An arginine projected from a helix at the heart of the binding site, where an aromatic ring, a leucine and a glutamate from the antibody all met it. It belonged to the target, a cyclic-phosphate processing Receiver domain-containing protein from Rubrobacter, of which this sequence may be one domain: METRNQNAAESPVRLWLDDLRPVPDGWTWVKTVEEAVSLIENGRVAEASLDHDLGEGTQEGHRLVLWMAEHGLWPSEAISVHSSNPPGAERMCAVIERYGPYRRIRGTRRFVAVM

The starting binder was an antibody Fv: VH: EVQLVQSGAEVKKPGASVKVSCKASGYDFEFSFMYWVRQAPGQGLEWIGEIDPWDGKTNFNEKFKSRATLTVDTSTSTAYLELSSLRSEDTAVYYCARGLNFSYWGQGTLVTVSS VL: DIQMTQSPSSLSASVGDRVTITCKASQNIYSWLAWFQQKPGKAPKGLIYSASSLQSGVPSRFSGSGSGTDFTLTISSLQPEDFATYYCQQQYSIPYTFGQGTKVEIK

Co-folded model of the target and the binder:
């Protein structure tokens, strides 16, 4: 079995949370809240882009944002909401704006770390 | 500090309804789910349901769905559980709990249903 | 509904003992498992979330492990204040079901 030494060599993760929409080049695709939590807990996520609607029988994206707020664990550089569900996206953005260590890019659903 | 303070003990007859209140302080009430859990004397814990104070959306354990109503009053930071058509087996301590990890609990409200 | 089965239902132990309690889920809940402590007449108190993450203010003698369907709570050196009933709860899907409890009693 090959020894995993990836934590020491790996650079920041760019996390794409979406059950259906294709991941952008260079991003890590996860389809569920629990997969996203696993990566964020490791402290290596620099940026995340989050959908709200993640399919039937699984937790929705706003639960991830609430989890991050409750534990004070956030992507280190930036977070975005790319959901086409306006009430869900509004809820996620409100939590990020209130509790996240970011400022919102005007006119967008993108938040960047405060220096 | 986060506090959840529940209304006092109730004695009810079968067929009646009860409404238990849970007043929250020490956090932004609208940004955290409120859960309701009960415990019959000498028994384990049973999840009743949840309410998102942001929009009032609820989810229930199907066992209670036809008889339970969860509401919030954001102006007073108070959550309510109403349980109708009470039976003797509804005799229990009813708890509110805040946050996705059930991190903060109210002191409990004993509801006794007896003829 | 996801059934949560705890073992043992009760145990007797002495101060200083290592105590292990197990919890088994009827289906994969990944790491969405919490542990609670409850003393008579009191509300439950959170100990562990996400299977292994210690709640703030909880002594380090408490630890949790496991993922998927099999989970363990360990108390490395039992103290007098640890005699209580312990519950696991899956937080993966509604209804968020609890195990039946494990009562830890003084030997």
């Amino acid at each position: 079995m090959e020894t995993r030494n990836q934590n020491a060599a790996e650079s920041p993760v760019r996390l794409w949370l979406d059950d259906l929409r294709p991941v952008p080049d260079g991003w890590t695709w996860v389809k569920t809240v629990e997969e996203a939590v696993s990566l964020i807990e490791n402290g290596r996520v620099a940026e995340a882009s989050l959908d709200h609607d993640l399919g039937e029988g699984t937790q929705e994206g706003h639960r991830l944002v609430l989890w991050m707020a409750e534990h004070g664990l956030w992507p280190s550089e930036a977070i975005s909401v790319h959901s086409s569900n306006p009430p869900g996206a509004e809820r996620m953005c409100a939590v990020i704006e209130r509790y996240g260590p970011y400022r919102r890019i005007r006119g967008t659903r993108r938040f960047v770390a405060v220096m | 500090e986060v506090q959840l303070v529940q209304s006092g003990a109730e004695v009810k007859k079968p067929g009646a309804s009860v409404k238990v209140s849970c007043k929250a302080s020490g956090y932004d009430f609208e940004f955290s789910f409120m859960y309701w859990v009960r415990q019959a004397p000498g028994q384990g814990l049973e999840w009743i349901g949840e309410i998102d104070p942001w929009d009032g959306k609820t989810n229930f354990n199907e066992k209670f769905k036809s008889r339970a109503t969860l509401t919030v009053d954001t102006s007073t930071s108070t959550a309510y559980l109403e349980l109708s058509s009470l039976r003797s087996e509804d005799t229990a301590v009813y708890y509110c709990a805040r946050g996705l990890n059930f991190s903060y609990w109210g002191q409990g409200t004993l509801v006794t249903v007896s003829s | 509904d996801i059934q949560m089965t705890q073992s043992p239902s009760s145990l007797s132990a002495s101060v200083g003992d290592r105590v292990t309690i197990t919890c088994k889920a009827s289906q994969n809940i990944y790491s969405w498992l919490a542990w609670f402590q409850q003393k008579p007449g009191k509300a439950p108190k959170g100990l562990i979330y996400s299977a292994s993450s210690l709640q703030s203010g909880v002594p380090s003698r408490f630890s949790g492990s496991g993922s998927g369907t099999d989970f363990t709570l360990t108390i490395s050196s039992l103290q007098p204040e640890d005699f209580a009933t312990y519950y696991c709860q899956q937080q993966y899907s509604i209804p968020y079901t609890f195990g039946q409890g494990t009562k830890v009693e003084i030997k």

All structures and binding effects described here came from computation, not from measurement. Numbering runs sequentially along each chain, with no antibody scheme. Antibody residues are marked VH or VL, and the unmarked ones are the target's.

That central arginine was Arg63. VH covered it and its helix, including Leu66 and Glu70, and also reached a helix bearing Arg91, Val95, Arg98 and Tyr99. VL lay against Glu34, Val37 and His71. Each step edited the best design so far, called the reference, and was judged against it.

The first step put glutamate in place of VH Asp28, a CDR-H1 residue that formed a salt bridge with Arg98 and both hydrogen-bonded to Tyr99 and rested against it. The variant was a poorer predicted binder and was dropped. It could not be placed reliably on the target, so its contacts are unknown. Glutamate keeps the charge but adds a methylene, which may have moved the carboxylate out of line with its partners.

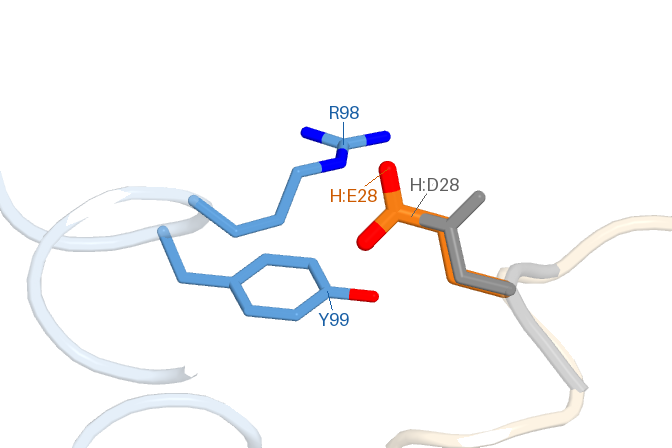
Glutamate (orange) in place of VH Asp28 (gray), with the variant laid onto the earlier design's pose and the target's Arg98 and Tyr99 in blue. Dashes in these pictures mark polar contacts in a single prediction; some don't hold up in repeat predictions, and the text doesn't count them.

The second step combined tyrosine in place of VH Phe31 with methionine in place of VH Phe33. The former ring had lain against Ala94, Val95, Arg98 and Tyr99, the latter against His62, Arg63 and Leu66. Together the edits were predicted to stabilize the complex, and both entered the reference. VH Tyr31 touched Val95, Arg98 and Tyr99, while VH Met33 touched Arg63 and Leu66. Elsewhere, VH Tyr35 gained a hydrogen bond to Arg63, and VH Lys57 a salt bridge with Glu60. These polar links may explain the gain, but neither edit can be credited alone.

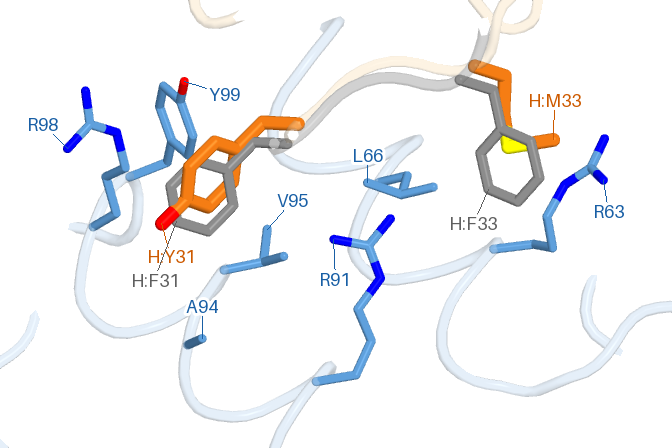
Tyrosine in place of VH Phe31 and methionine in place of VH Phe33, with Arg63, Leu66, Val95, Arg98 and Tyr99.

Next came asparagine in place of VH Leu100. This CDR-H3 leucine nestled among Arg63, Leu66, Trp67 and Glu70, and its backbone hydrogen-bonded to Glu70. The edit was predicted to destabilize the complex greatly, so leucine stayed. No trustworthy pose emerged for the variant. Asparagine is close to leucine in size, but its amide is costly to bury without partners, and it probably suited the greasy surface of Leu66 and Trp67 badly.

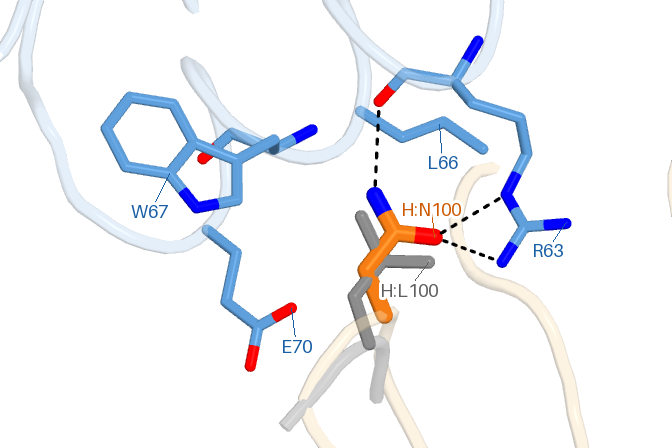
Asparagine in place of VH Leu100, with Arg63, Leu66, Trp67 and Glu70.

In CDR-L2, the fourth step put lysine in place of VL Ser50, which had a hydrogen bond to Glu41. This gave a better predicted binder, and the lysine was carried forward. It lay along Glu41 and formed a salt bridge with it, while a contact with Glu34 passed from VL Tyr92 to VL Tyr30. A long, positive side chain likely complemented this acidic helix better than a short, neutral one.

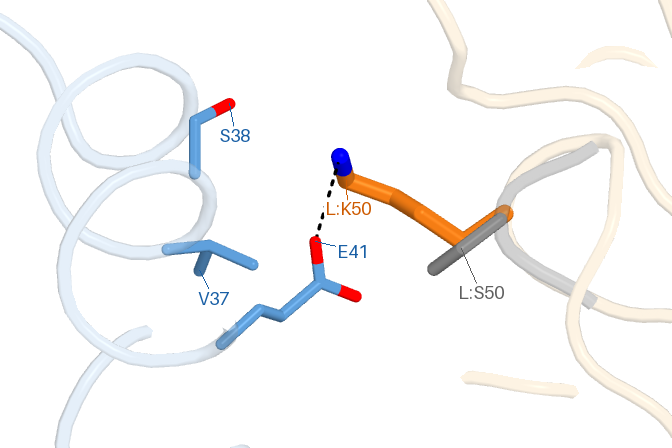
Lysine in place of VL Ser50, with Val37, Ser38 and Glu41.

The fifth step tried tyrosine in place of VH Met33, which by then touched only Leu66. The complex was predicted to be more stable, and this variant became the reference. The tyrosine rested on Arg63 and Leu66 and hydrogen-bonded to His62, although VH Leu100 lost its contact with Arg63. The position seemed to reward a ring for packing combined with a polar tip.

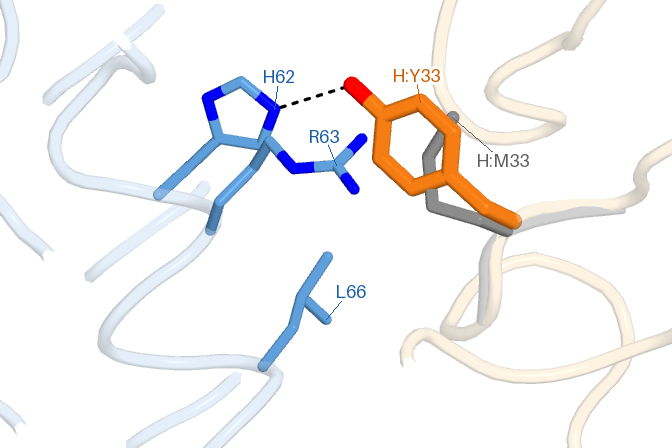
Tyrosine in place of VH Met33, with His62, Arg63 and Leu66.

Isoleucine in place of VH Asp28 followed, with the aspartate still holding its salt bridge to Arg98 and its hydrogen bond to Tyr99. The result was a far poorer predicted binder and was discarded. Isoleucine merely leaned on Arg98, and across the interface VL Tyr49 lost a hydrogen bond to His71. A hydrocarbon side chain can make neither of the aspartate's polar bonds, which probably accounted for much of the loss.

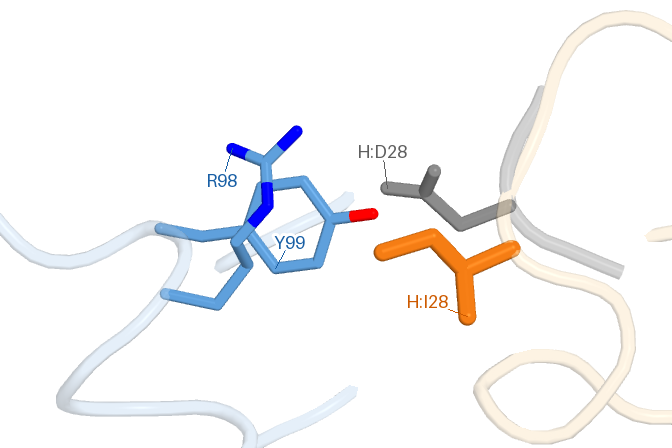
Isoleucine in place of VH Asp28, with Arg98 and Tyr99.

The seventh step placed arginine in place of VL Trp32, whose indole in CDR-L1 covered Glu34, Val37 and Trp67. A large destabilization was predicted, and the tryptophan remained. The arginine found no lasting contact with the target, even with Glu34 close by. This spot apparently needed a broad nonpolar face against Val37 and Trp67, and an opposite charge nearby was no substitute.

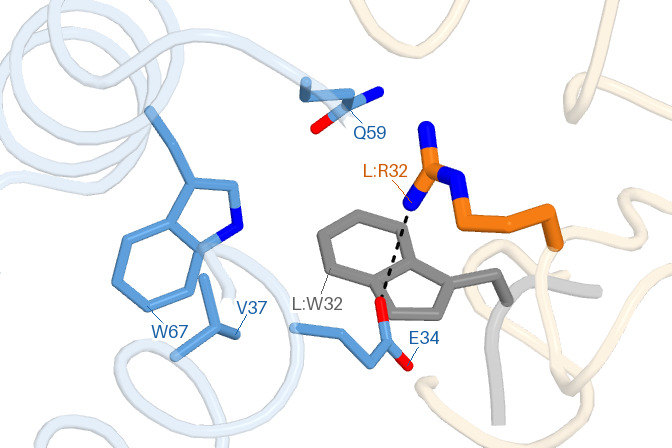
Arginine in place of VL Trp32, with Glu34, Val37, Gln59 and Trp67.

The eighth edited CDR-H2, with histidine in place of VH Glu50, the salt-bridge partner of Arg63. Predicted binding weakened, and the reference stood. Histidine made no consistent contact with the target, and VH Tyr33 no longer rested on Arg63. Being shorter and mostly neutral, histidine could not replace the charge pair, which may also have held the arginine in position for its neighbours.

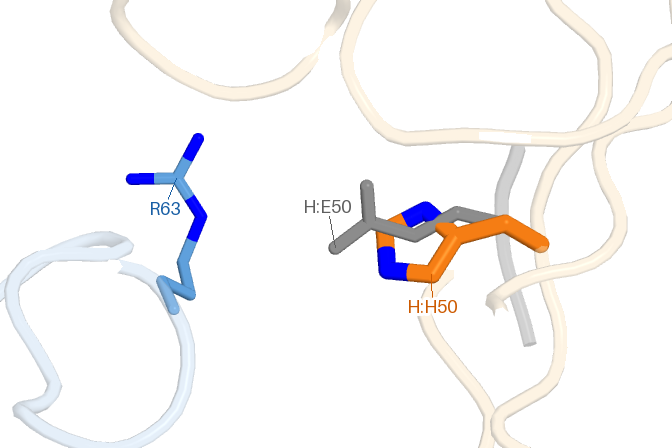
Histidine in place of VH Glu50, with Arg63.

Then came tryptophan in place of VH Tyr31, whose ring met Val95, Arg98 and Tyr99. This was a much poorer predicted binder and was not kept. The tryptophan touched the same three residues and Ala94 as well, so the contacts do not explain the result. The larger ring may have fitted only with strain; touching more of the target need not mean fitting it better.

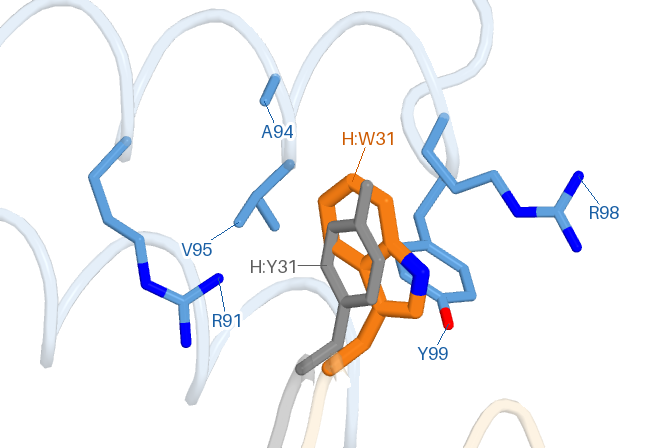
Tryptophan in place of VH Tyr31, with Ala94, Val95, Arg98 and Tyr99.

The tenth step paired threonine in place of VL Tyr30 with tyrosine in place of VL Ser53. The old residues only grazed Glu34 and Glu41, respectively. The pair was predicted to destabilize the complex, and neither edit was retained. VL Thr30 sat against Glu34, VL Tyr53 touched and hydrogen-bonded to Glu41, and VL Lys50 gained a hydrogen bond to Ser38, while VL Tyr49 lost its bond to His71. These mostly added contacts offer no clear reason for the decline, and the effects of the two edits cannot be separated.

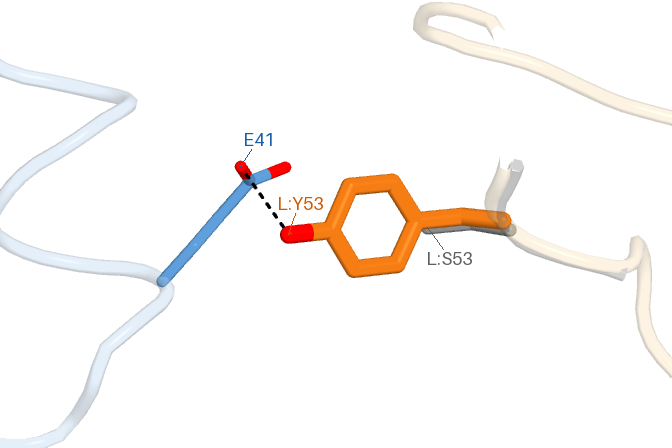
Tyrosine in place of VL Ser53, with Glu41.

The eleventh step put glutamine in place of VH Gly99, a CDR-H3 residue that scarcely reached Glu70. Predicted stability fell sharply, so glycine was kept. The glutamine lay against Glu70 and VH Tyr31 picked up Ala94, neither of which accounts for a loss. Glycine allows backbone shapes that other residues resist, and the loop may have needed that freedom, or simply the space, to seat VH Leu100.

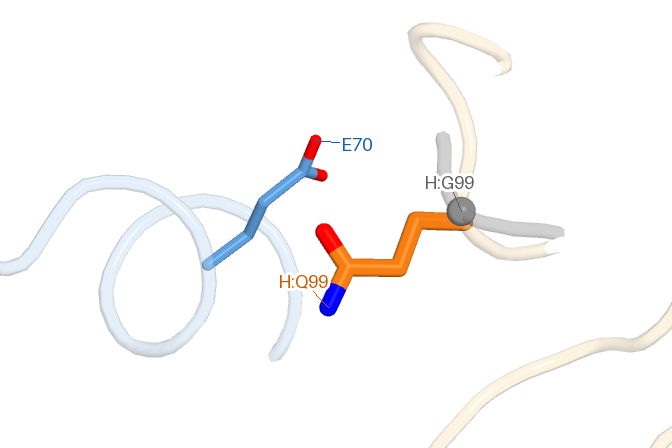
Glutamine in place of VH Gly99, with Glu70.

Valine in place of VH Tyr31 was tested next, again replacing the ring that met Val95, Arg98 and Tyr99. The edit was predicted to destabilize the complex severely and was set aside. Valine still reached Val95 and Tyr99 but not Arg98. Taken with the tryptophan result, this suggested a site sized for a single aromatic ring.

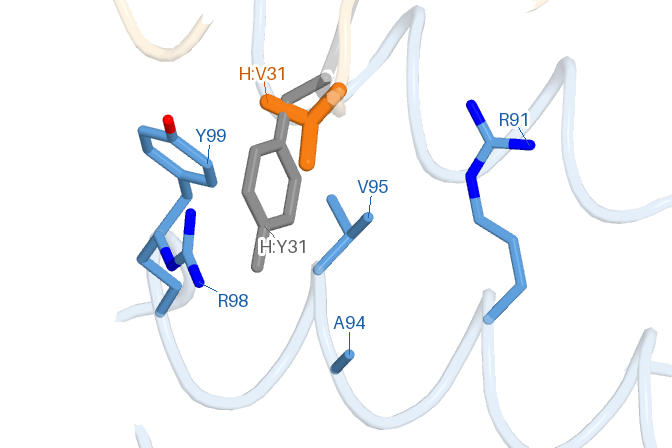
Valine in place of VH Tyr31, with Val95, Arg98 and Tyr99.

The thirteenth step tried arginine in place of VL Lys50, then salt-bridged to Glu41. The variant was a better predicted binder and took over as the reference. Arginine formed salt bridges with both Glu34 and Glu41 and lay across Val37 between them, while VL Trp32 gained a hydrogen bond to Glu34. Since the charge was unchanged, the benefit probably came from the longer reach and broad guanidinium group, able to join acids two helical turns apart.

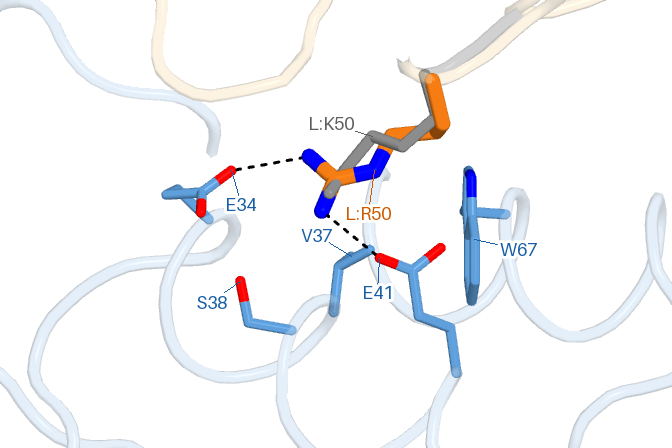
Arginine in place of VL Lys50, with Glu34, Val37 and Glu41.

The fourteenth put tyrosine in place of VH Asp28, the partner of Arg98 and Tyr99. Binding was predicted to be poorer, and aspartate stayed. The new ring contacted both target residues and hydrogen-bonded to Arg98, but the salt bridge and the bond to Tyr99 were gone. With glutamate and isoleucine also falling short, the position appeared to want both a negative charge and a short reach.

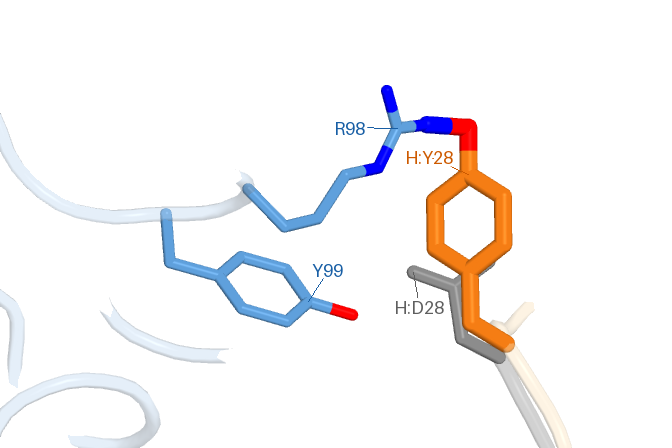
Tyrosine in place of VH Asp28, with Arg98 and Tyr99.

The fifteenth step joined arginine in place of VH Tyr31 with glutamate in place of VL Tyr96. In this reference the VH tyrosine covered Ala94, Val95, Arg98 and Tyr99, while the VL tyrosine, in CDR-L3, just brushed Gln59 and Arg63. A far poorer predicted binder resulted, and both edits were dropped. Its pose was too uncertain for contacts to be read. Trading a ring for a positive charge beside Arg98 was a plausible cause, though the VL edit may have contributed as much.

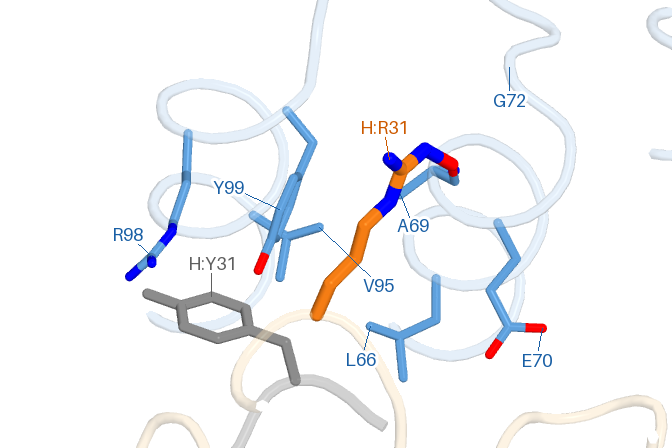
Arginine in place of VH Tyr31, with Leu66, Glu70, Val95, Arg98 and Tyr99.

The sixteenth step introduced histidine in place of VL Tyr49, a framework residue resting against His71. Predicted stability was essentially unchanged, and the reference kept its tyrosine. Histidine preserved the contact and made a hydrogen bond to His71, as tyrosine had in some earlier models. Either ring seemed able to do much the same job.

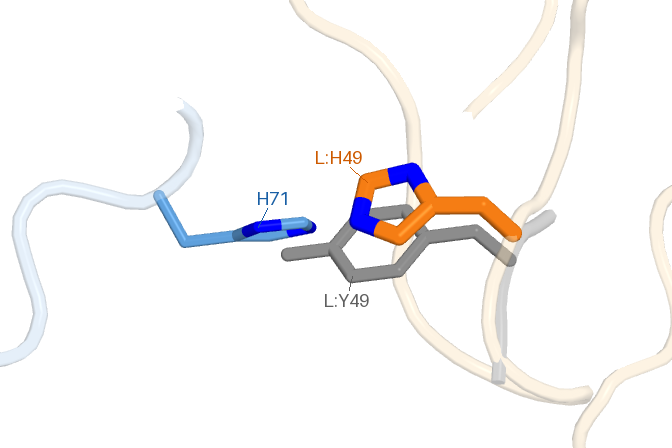
Histidine in place of VL Tyr49, with His71.

The seventeenth step put aspartate in place of VH Tyr33, which hydrogen-bonded to His62 and lay over Arg63 and Leu66. It was predicted to destabilize the complex strongly and was rejected. Aspartate formed a salt bridge with Arg63, and VH Ser103 gained a hydrogen bond to Glu70, but the tyrosine's packing and its bond to His62 disappeared. Arg63 already had a partner in VH Glu50, so a second acid probably offered too little to repay uncovering Leu66.

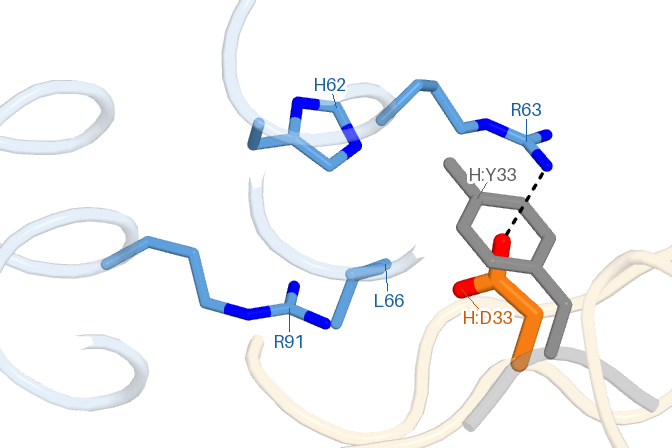
Aspartate in place of VH Tyr33, with His62, Arg63 and Leu66.

The best design overall was the reference set in the thirteenth step: VH: EVQLVQSGAEVKKPGASVKVSCKASGYDFEYSYMYWVRQAPGQGLEWIGEIDPWDGKTNFNEKFKSRATLTVDTSTSTAYLELSSLRSEDTAVYYCARGLNFSYWGQGTLVTVSS VL: DIQMTQSPSSLSASVGDRVTITCKASQNIYSWLAWFQQKPGKAPKGLIYRASSLQSGVPSRFSGSGSGTDFTLTISSLQPEDFATYYCQQQYSIPYTFGQGTKVEIK

It carried tyrosine in place of VH Phe31, tyrosine in place of VH Phe33 and arginine in place of VL Ser50. It was a far better predicted binder than the start, and its interface was modelled with confidence.

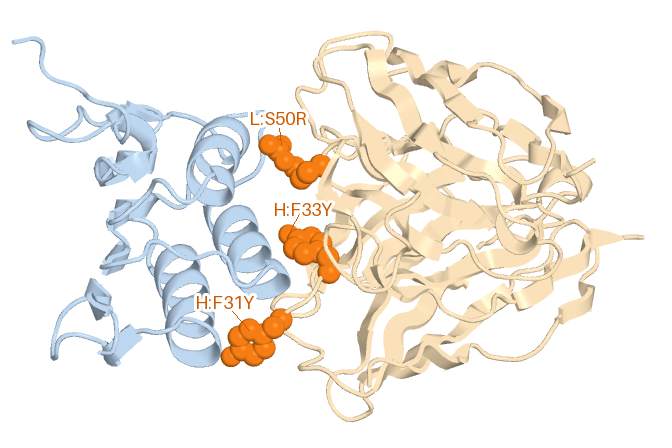
The whole final complex, with the target in pale blue, the binder in pale orange and the side chains that differ from the start as orange spheres.

Against this target, the predictions favored nonpolar packing bordered by well-placed charges. The packing came from leucine at VH 100, next to glycine at VH 99, from tryptophan at VL 32, and from single aromatic rings at VH 31 and VH 33. Tyrosine suited VH 33, where it reached His62, whereas its advantage over phenylalanine at VH 31 was never isolated. The favored charges were aspartate at VH 28 for Arg98, glutamate at VH 50 for Arg63, and arginine at VL 50 to span Glu34 and Glu41. VL 49 accepted tyrosine or histidine. VH Asp52 and VH Trp54 at Arg91, VH Tyr35 at Arg63 and VH Asn101 at His71 also formed part of the interface but were never varied.

The predictions disfavored trading the packing residues for amides or charges, even beside an opposite charge. They also went against a much larger or smaller side chain at VH 31, a long one at VH 99, lengthening the acid at VH 28, and removing the acid at either VH 28 or VH 50.